A glutamate on a helix of the VapC family toxin from Hymenobacter, a type II toxin-antitoxin protein, marked one end of the target site. Beyond it lay a hydrophobic patch bordered by arginines and proline-rich loops.

The target sequence was: MGSEISPFLLVDSDVLIDWQRGIQQAAEQIAIVQRLSVPAVSVVTRMELIVGSQSREYQQRTEKLLRPFRVVQIDEQISLVANDLVTRFYLSSGLLLPDALIAATALVHRAPLLTKNQRDFQFIPELNVLPYPGAAS

The starting binder, a 68-residue minibinder with two helices, was: QKKRRELRKRIRRLIEFLQALLKWYLKQIKEAGDDGDDGEEREAKIRSAAREVMSELLEKEMEEEEEQ

Modelled complex:
Amino acid sequence: MGSEISPFLLVDSDVLIDWQRGIQQAAEQIAIVQRLSVPAVSVVTRMELIVGSQSREYQQRTEKLLRPFRVVQIDEQISLVANDLVTRFYLSSGLLLPDALIAATALVHRAPLLTKNQRDFQFIPELNVLPYPGAAS
Amino acid sequence: QKKRRELRKRIRRLIEFLQALLKWYLKQIKEAGDDGDDGEEREAKIRSAAREVMSELLEKEMEEEEEQ
């Protein structure tokens, strides 16, 4: 059993961007997570959203949107797992550094991952990638 | 109507997501080896929450069909 206080579900930046754009599916899936679990983001995902903000107004909307989310930090265990994932999967599958850190976070905490880009993660053993519409386009 | 067809597709996808999430958490409870009151309580809570969400989704689908 991990040292987890509550089970959580990691949400990737692609889904959160859809939510900010008003995509109903994203908002409704996150509402379900709040009923069964705790929505969470990797600190990498939060930083990606902050870097992507075009104005202080958008950054404030992002911060408000993430208020009910747990922000999961990168600790030593996550760092070690991410390093191993990059070593194993960069050449074979093109695994990039931000995705490795996100996947490592999900693996260390045994959390499911909600992402629009299931192809970027589906090759990683033990990682539970949950369905989200638009993955095949 | 096109809007109602899109709503039904969205509700169906939400049901699929709910079922996948429920299946995952039930699997985690089982693999943790929780047997006894804590594991049974945790499972019951998750099933109850999922049942409530499912009921709400089905009600929303019915209301949209009968809206005046």

All structures and binding effects described here were computed, and none was measured. Each variant carried mutations in the binder and was compared with the working design, the best one up to that point.

Arginine in place of Ile46, with tyrosine in place of Ala49, was a large predicted loss for binding. Both larger side chains lay by the target's Leu36, while the binder's Tyr25 stopped resting against the target's Pro7, Ser37 and Pro112. The added bulk may have disturbed the fit.

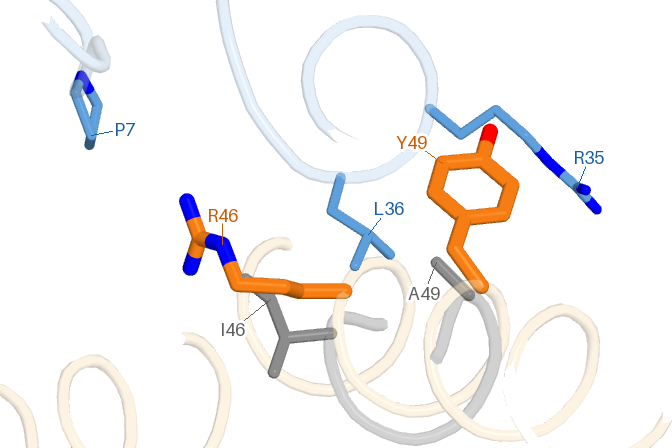
Arg46 and Tyr49 near the target's Pro7, Arg35 and Leu36, with old side chains gray, new ones orange and target residues blue. The close-ups each come from a single predicted structure, whose polar contacts are dashed; the text counts only contacts that most of the models share.

The expected effect of threonine in place of Leu14, with isoleucine in place of Val53, was stronger binding. Leucine had lain against the target's Glu28, Gln29 and Ile32, whereas threonine hydrogen-bonded to Gln25 and Glu28. On the second helix, isoleucine kept valine's contacts with the target's Ile32 and Arg35 and also reached Leu36. Each seemed suited to its surroundings, one polar and one largely hydrophobic, and both entered the working design.

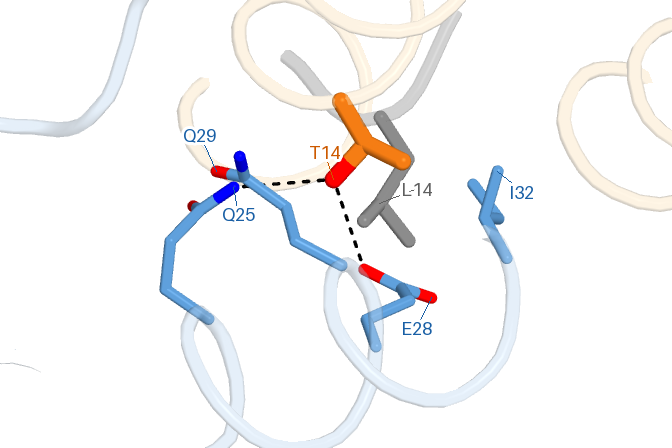
Threonine in place of Leu14, with the target's Gln25, Glu28, Gln29 and Ile32.

Introducing methionine in place of Arg13 and asparagine in place of Leu21 was predicted to make binding much weaker. Methionine still met the target's Pro133, but asparagine kept only Leu36 and lost Leu9. A polar amide was probably a poor partner for these leucines.

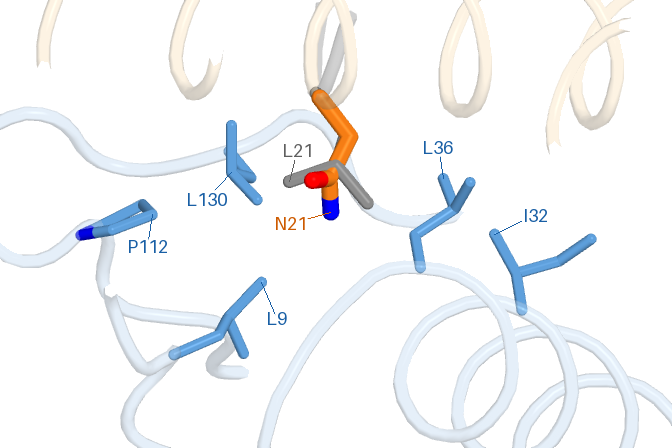
Asparagine in place of Leu21, with the target's Leu9, Leu36 and Leu130.

With phenylalanine in place of Glu52 and alanine in place of Glu56, modelled binding stayed about the same. The ring settled against the target's Arg35 and Leu36, perhaps offsetting the loss of Glu56's salt bridge to Arg35.

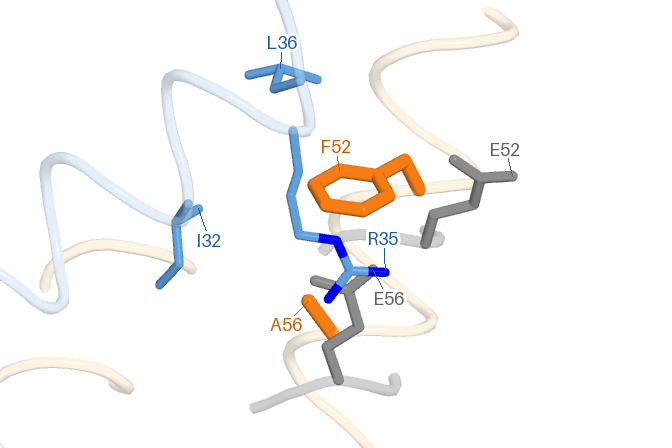
Phe52 and Ala56 by the target's Ile32, Arg35 and Leu36, with the old binder laid onto the new pose.

Methionine in place of Arg13, this time with lysine in place of Phe17, was a large predicted loss. The binder could no longer be placed reliably. Phe17 had nestled among the target's Leu9, Gln29, Ile32, Val33, Leu114 and Leu130, a mostly hydrophobic pocket where burying a charge would likely be costly.

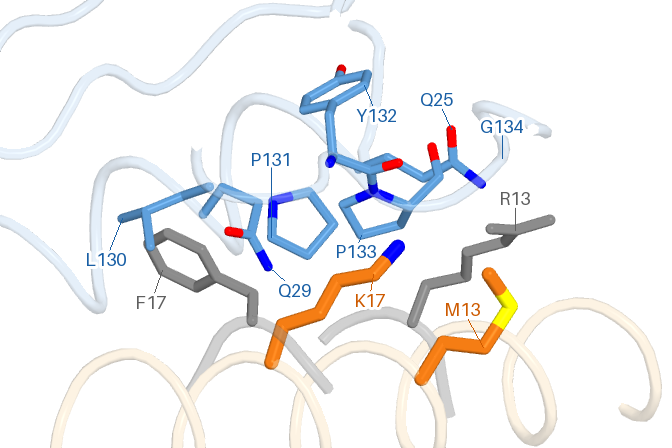
Met13 and Lys17, with the target's Gln29, Leu130, Pro131 and Pro133.

The expected effect of leucine in place of Arg10, with aspartate in place of Leu57, was much weaker binding. Leucine still touched the target's Gln24 and Gln25 but lacked arginine's salt bridge to Glu28, and aspartate brought a negative charge near that same glutamate. Both mutations plausibly worsened the electrostatics.

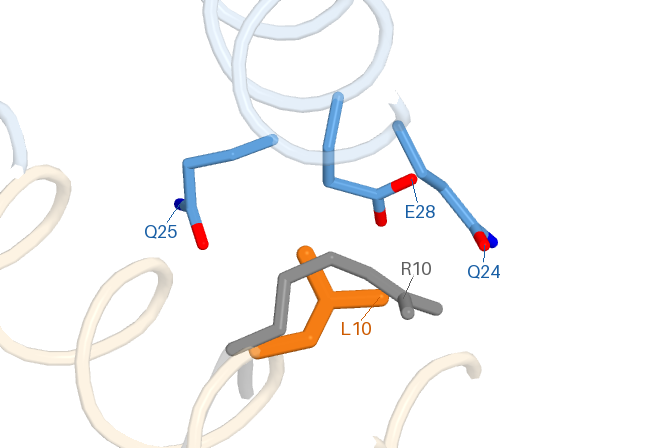
Leucine in place of Arg10, with the target's Gln24, Gln25 and Glu28.

Introducing tyrosine in place of Arg10 and aspartate in place of Gln28 was predicted to weaken binding greatly. Tyrosine removed a positive partner of the target's Glu28, while the binder's Gln28 had only grazed the target's Arg110. With no dependable model of the complex, the cause remained uncertain.

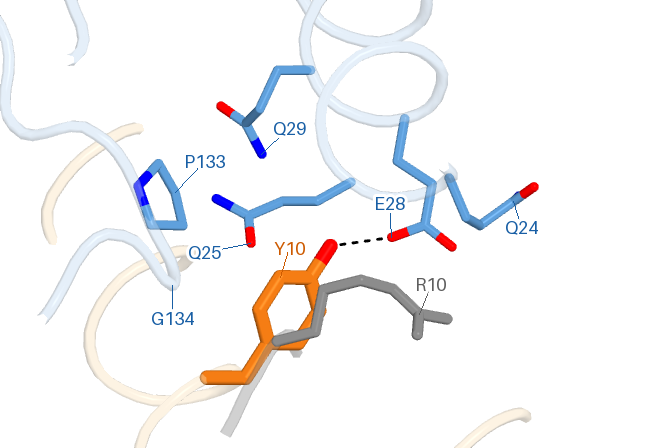
Tyrosine in place of Arg10, with the target's Gln24, Gln25 and Glu28.

With serine in place of Thr14 and aspartate in place of Ile53, modelled binding fell sharply. Serine preserved threonine's hydrogen bonds. Aspartate formed a salt bridge to the target's Arg35 but gave up Ile32 and Leu36, suggesting that hydrophobic contact was worth more at position 53 than an ion pair.

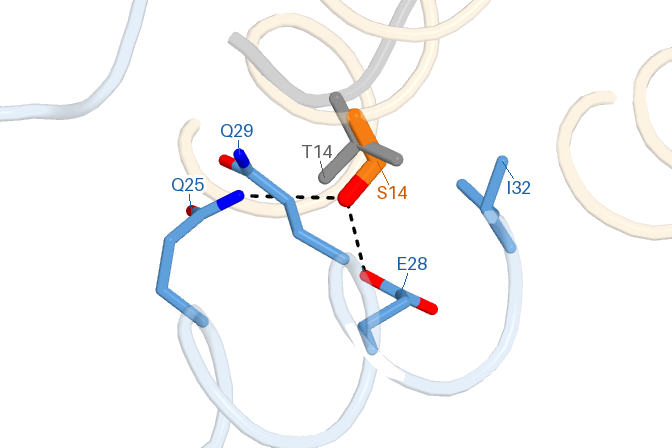
Serine in place of Thr14, with the target's Gln25, Glu28 and Gln29.

Histidine in place of Thr14, with leucine in place of Phe17, was a predicted loss for binding. Histidine kept the hydrogen bonds and added one to the target's Gln29, but leucine missed Leu9, Val33 and Leu114. An underfilled pocket may have outweighed the extra polar contact.

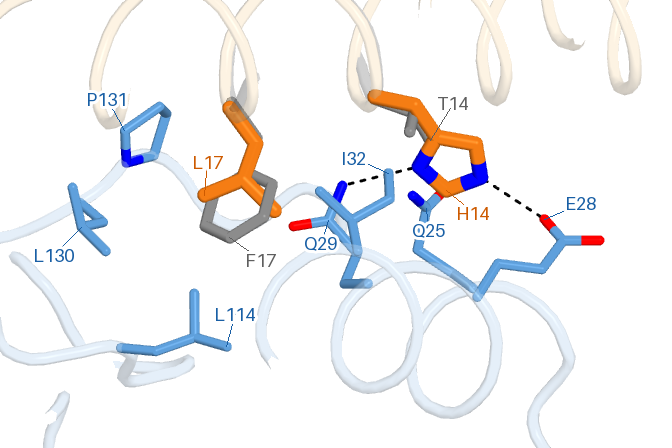
His14 and Leu17, with the target's Gln25, Glu28, Gln29, Ile32, Leu114 and Leu130.

The expected effect of isoleucine in place of Leu7, with phenylalanine in place of Trp24, was stronger binding. Position 7 made no lasting target contact with either residue. The smaller ring stayed against the target's Pro112 and Asn128 but left Pro7 and Ala111, and the binder's Gln28 gained a hydrogen bond to the backbone of the target's Arg110. These contacts did not clearly explain the gain. Both mutations joined the working design.

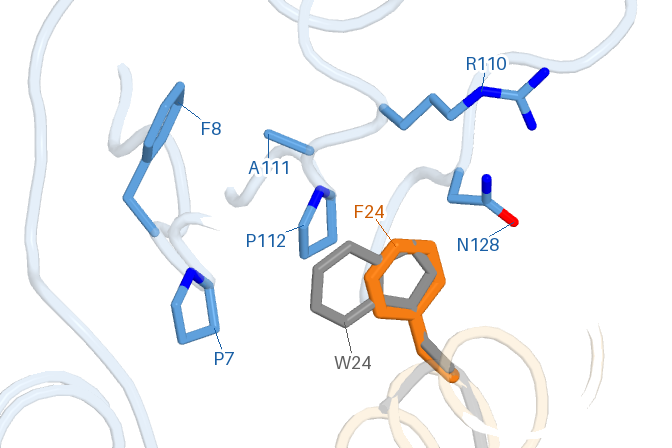
Phenylalanine in place of Trp24, with the target's Pro7, Ala111, Pro112 and Asn128.

Introducing asparagine in place of Leu18 and leucine in place of Ile46 was predicted to make little difference to binding. Position 18 only skimmed the target's Ile32 and Leu36 before and after, and Leu46 sat more firmly against Leu36. Both positions appeared peripheral, and the working design was retained.

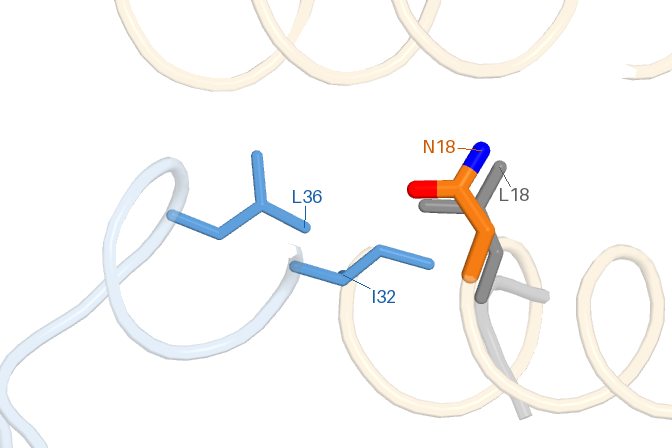
Asparagine in place of Leu18, with the target's Ile32 and Leu36.

With glutamine in place of Ala49 and valine in place of Leu57, modelled binding stayed about level. Glutamine made fuller contact with the target's Leu36, and valine lost a marginal contact with Glu28. Neither mutation was kept.

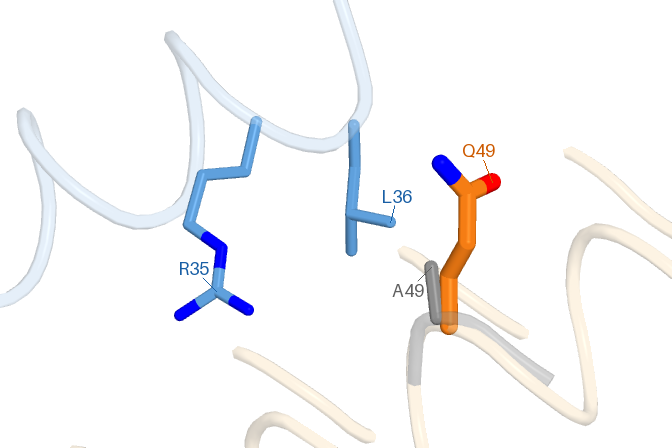
Glutamine in place of Ala49, with the target's Arg35 and Leu36.

Leucine in place of both Arg10 and Glu52 was a predicted loss for binding. Position 52 remained at the fringe of the target's Arg35. Leu10, however, lacked arginine's hydrogen bond to the target's Gln24 and salt bridge to Glu28, and the binder's Thr14 lost its bond to that glutamate. This polar network again appeared to matter.

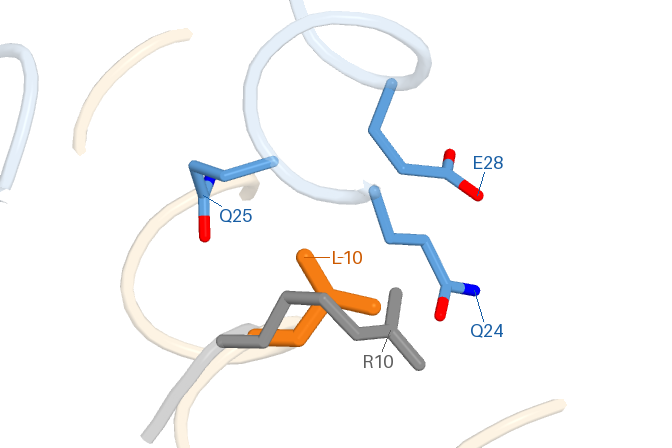
Leucine in place of Arg10, with the target's Gln24, Gln25 and Glu28.

The expected effect of leucine in place of Glu56, with isoleucine in place of Lys60, was weaker binding. Leucine still leaned on the target's Arg35, but the salt bridges to Arg35 and Glu28 both disappeared. Because an earlier variant had tolerated losing Glu56, Lys60 was the likelier cause.

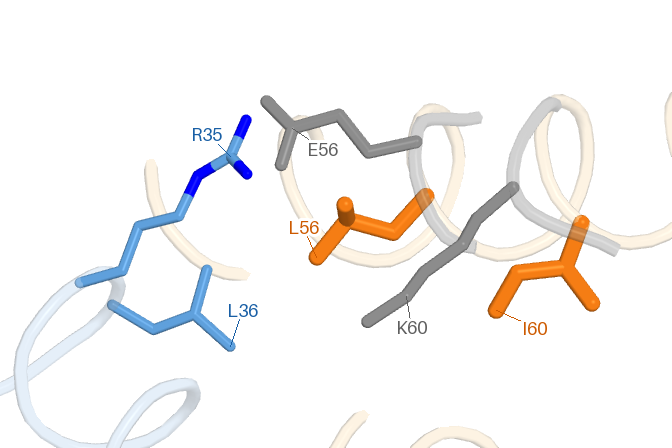
Leu56 and Ile60, with the target's Arg35 and Leu36 and the old binder laid onto the new pose.

Introducing lysine in place of Tyr25 and glutamate in place of Ala49 was predicted to tighten binding. Lysine gave up tyrosine's hydrogen bonds to the target's Ser37 and the Pro7 backbone, and only brushed that loop region. Glutamate lay against the target's Leu36, as glutamine had, but also formed a salt bridge to Arg35. That charge pair may have helped, although it was not tested alone. Both mutations passed into the working design.

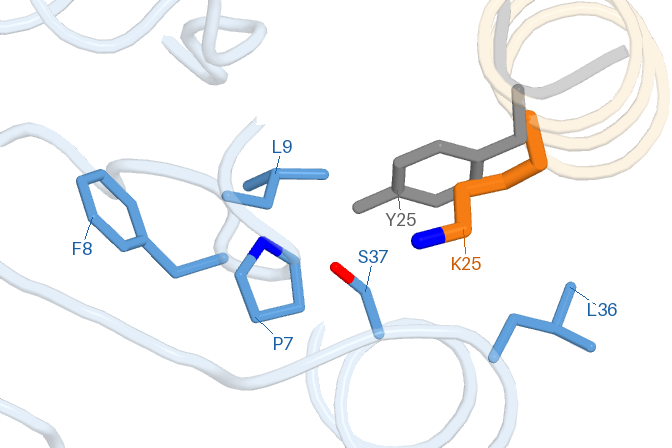
Lysine in place of Tyr25, with the target's Pro7, Leu36 and Ser37.

With tryptophan in place of Phe17 and serine in place of Leu21, predicted binding dropped steeply, and the binder found no well-defined position. Tryptophan may have overfilled the pocket, while serine was probably too small and polar to cover the target's Leu9, Leu36 and Leu130 as leucine had.

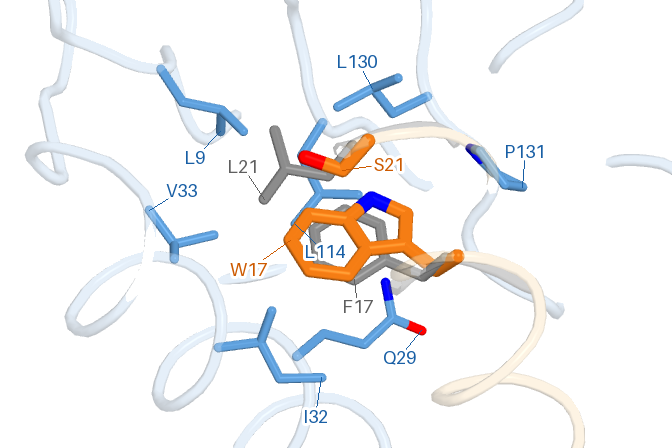
Trp17 and Ser21 by the target's Leu9, Ile32, Val33, Leu114 and Leu130, with the variant laid onto the earlier pose.

Glycine in place of Ile11, with alanine in place of Phe17, was a large predicted loss, and the binder's placement was again uncertain. Ile11 had scarcely reached the target's Glu28, but glycine tends to destabilize helices, and alanine would have left the pocket largely empty.

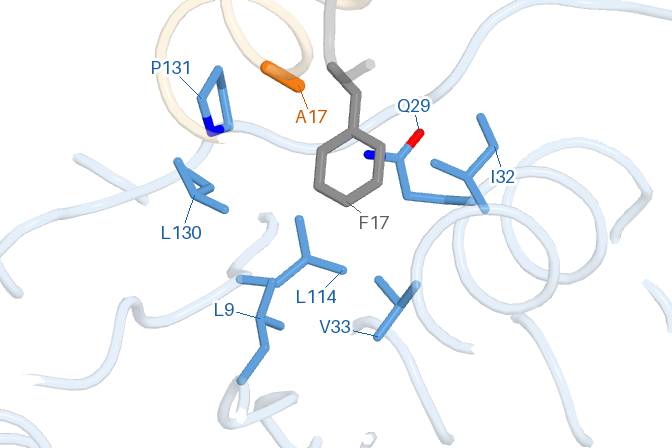
Alanine in place of Phe17, with the target's Leu9, Ile32, Val33, Leu114 and Leu130.

The expected effect of leucine in place of Ile46, with alanine in place of Glu67, was much weaker binding. Neither new residue held a target contact, yet the binder shifted, and its Phe17, Leu18 and Leu21 lost the target's Val33, Ile32 and Leu9, respectively. Leu46 had been tolerated earlier, and local contacts did not explain the shift.

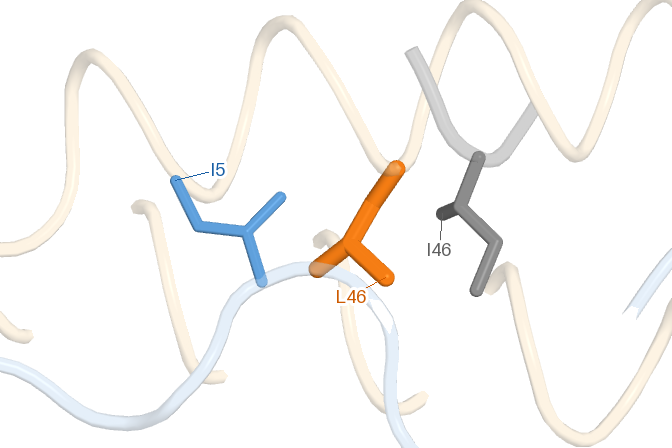
Leucine in place of Ile46, with the target's Ile5 and the old binder laid onto the new pose.

Introducing histidine in place of Glu49 and tyrosine in place of Lys60 was predicted to weaken binding. Histidine kept contact with the target's Leu36 but lost the salt bridge to Arg35, and tyrosine only grazed Glu28, where lysine had formed another. The missing charge pairs were a likely cause.

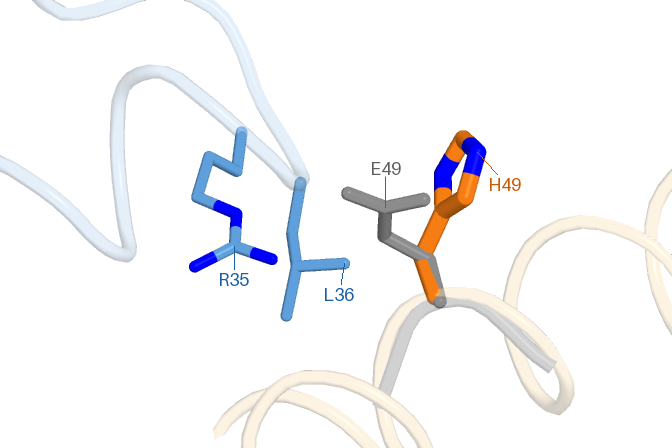
Histidine in place of Glu49, with the target's Arg35 and Leu36.

The best design overall therefore carried Ile7, Thr14, Phe24, Lys25, Glu49 and Ile53. It was predicted to bind far better than the starting binder, with a confidently modelled interface.

Its sequence was: QKKRREIRKRIRRTIEFLQALLKFKLKQIKEAGDDGDDGEEREAKIRSEAREIMSELLEKEMEEEEEQ

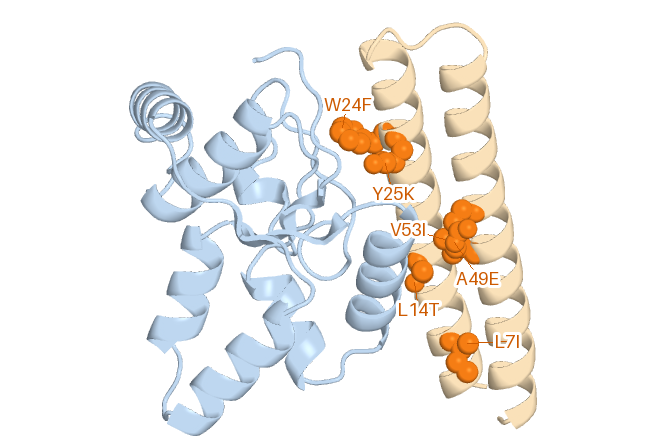
The final complex, with the target pale blue, the binder pale orange and side chains that differ from the start as orange spheres.

The predictions favored a hydrophobic center with complementary charges around it, although paired mutations left individual contributions uncertain. At the center were the binder's Phe17, in the pocket lined by the target's Ile32, Val33, Leu114 and Leu130, and the binder's Leu21 and Ile53, flanking the target's Leu36. Phenylalanine at binder position 24 sufficed against the target's Pro112. The target's Glu28 was best met by positive side chains at binder positions 10 and 60 and a small hydrogen-bonding residue at 14, while the target's Arg35 paired with glutamates at 49 and, less critically, 56. The predictions argued against resizing or charging position 17, making 21 or 53 polar, and removing positive charge or adding aspartate near the target's Glu28.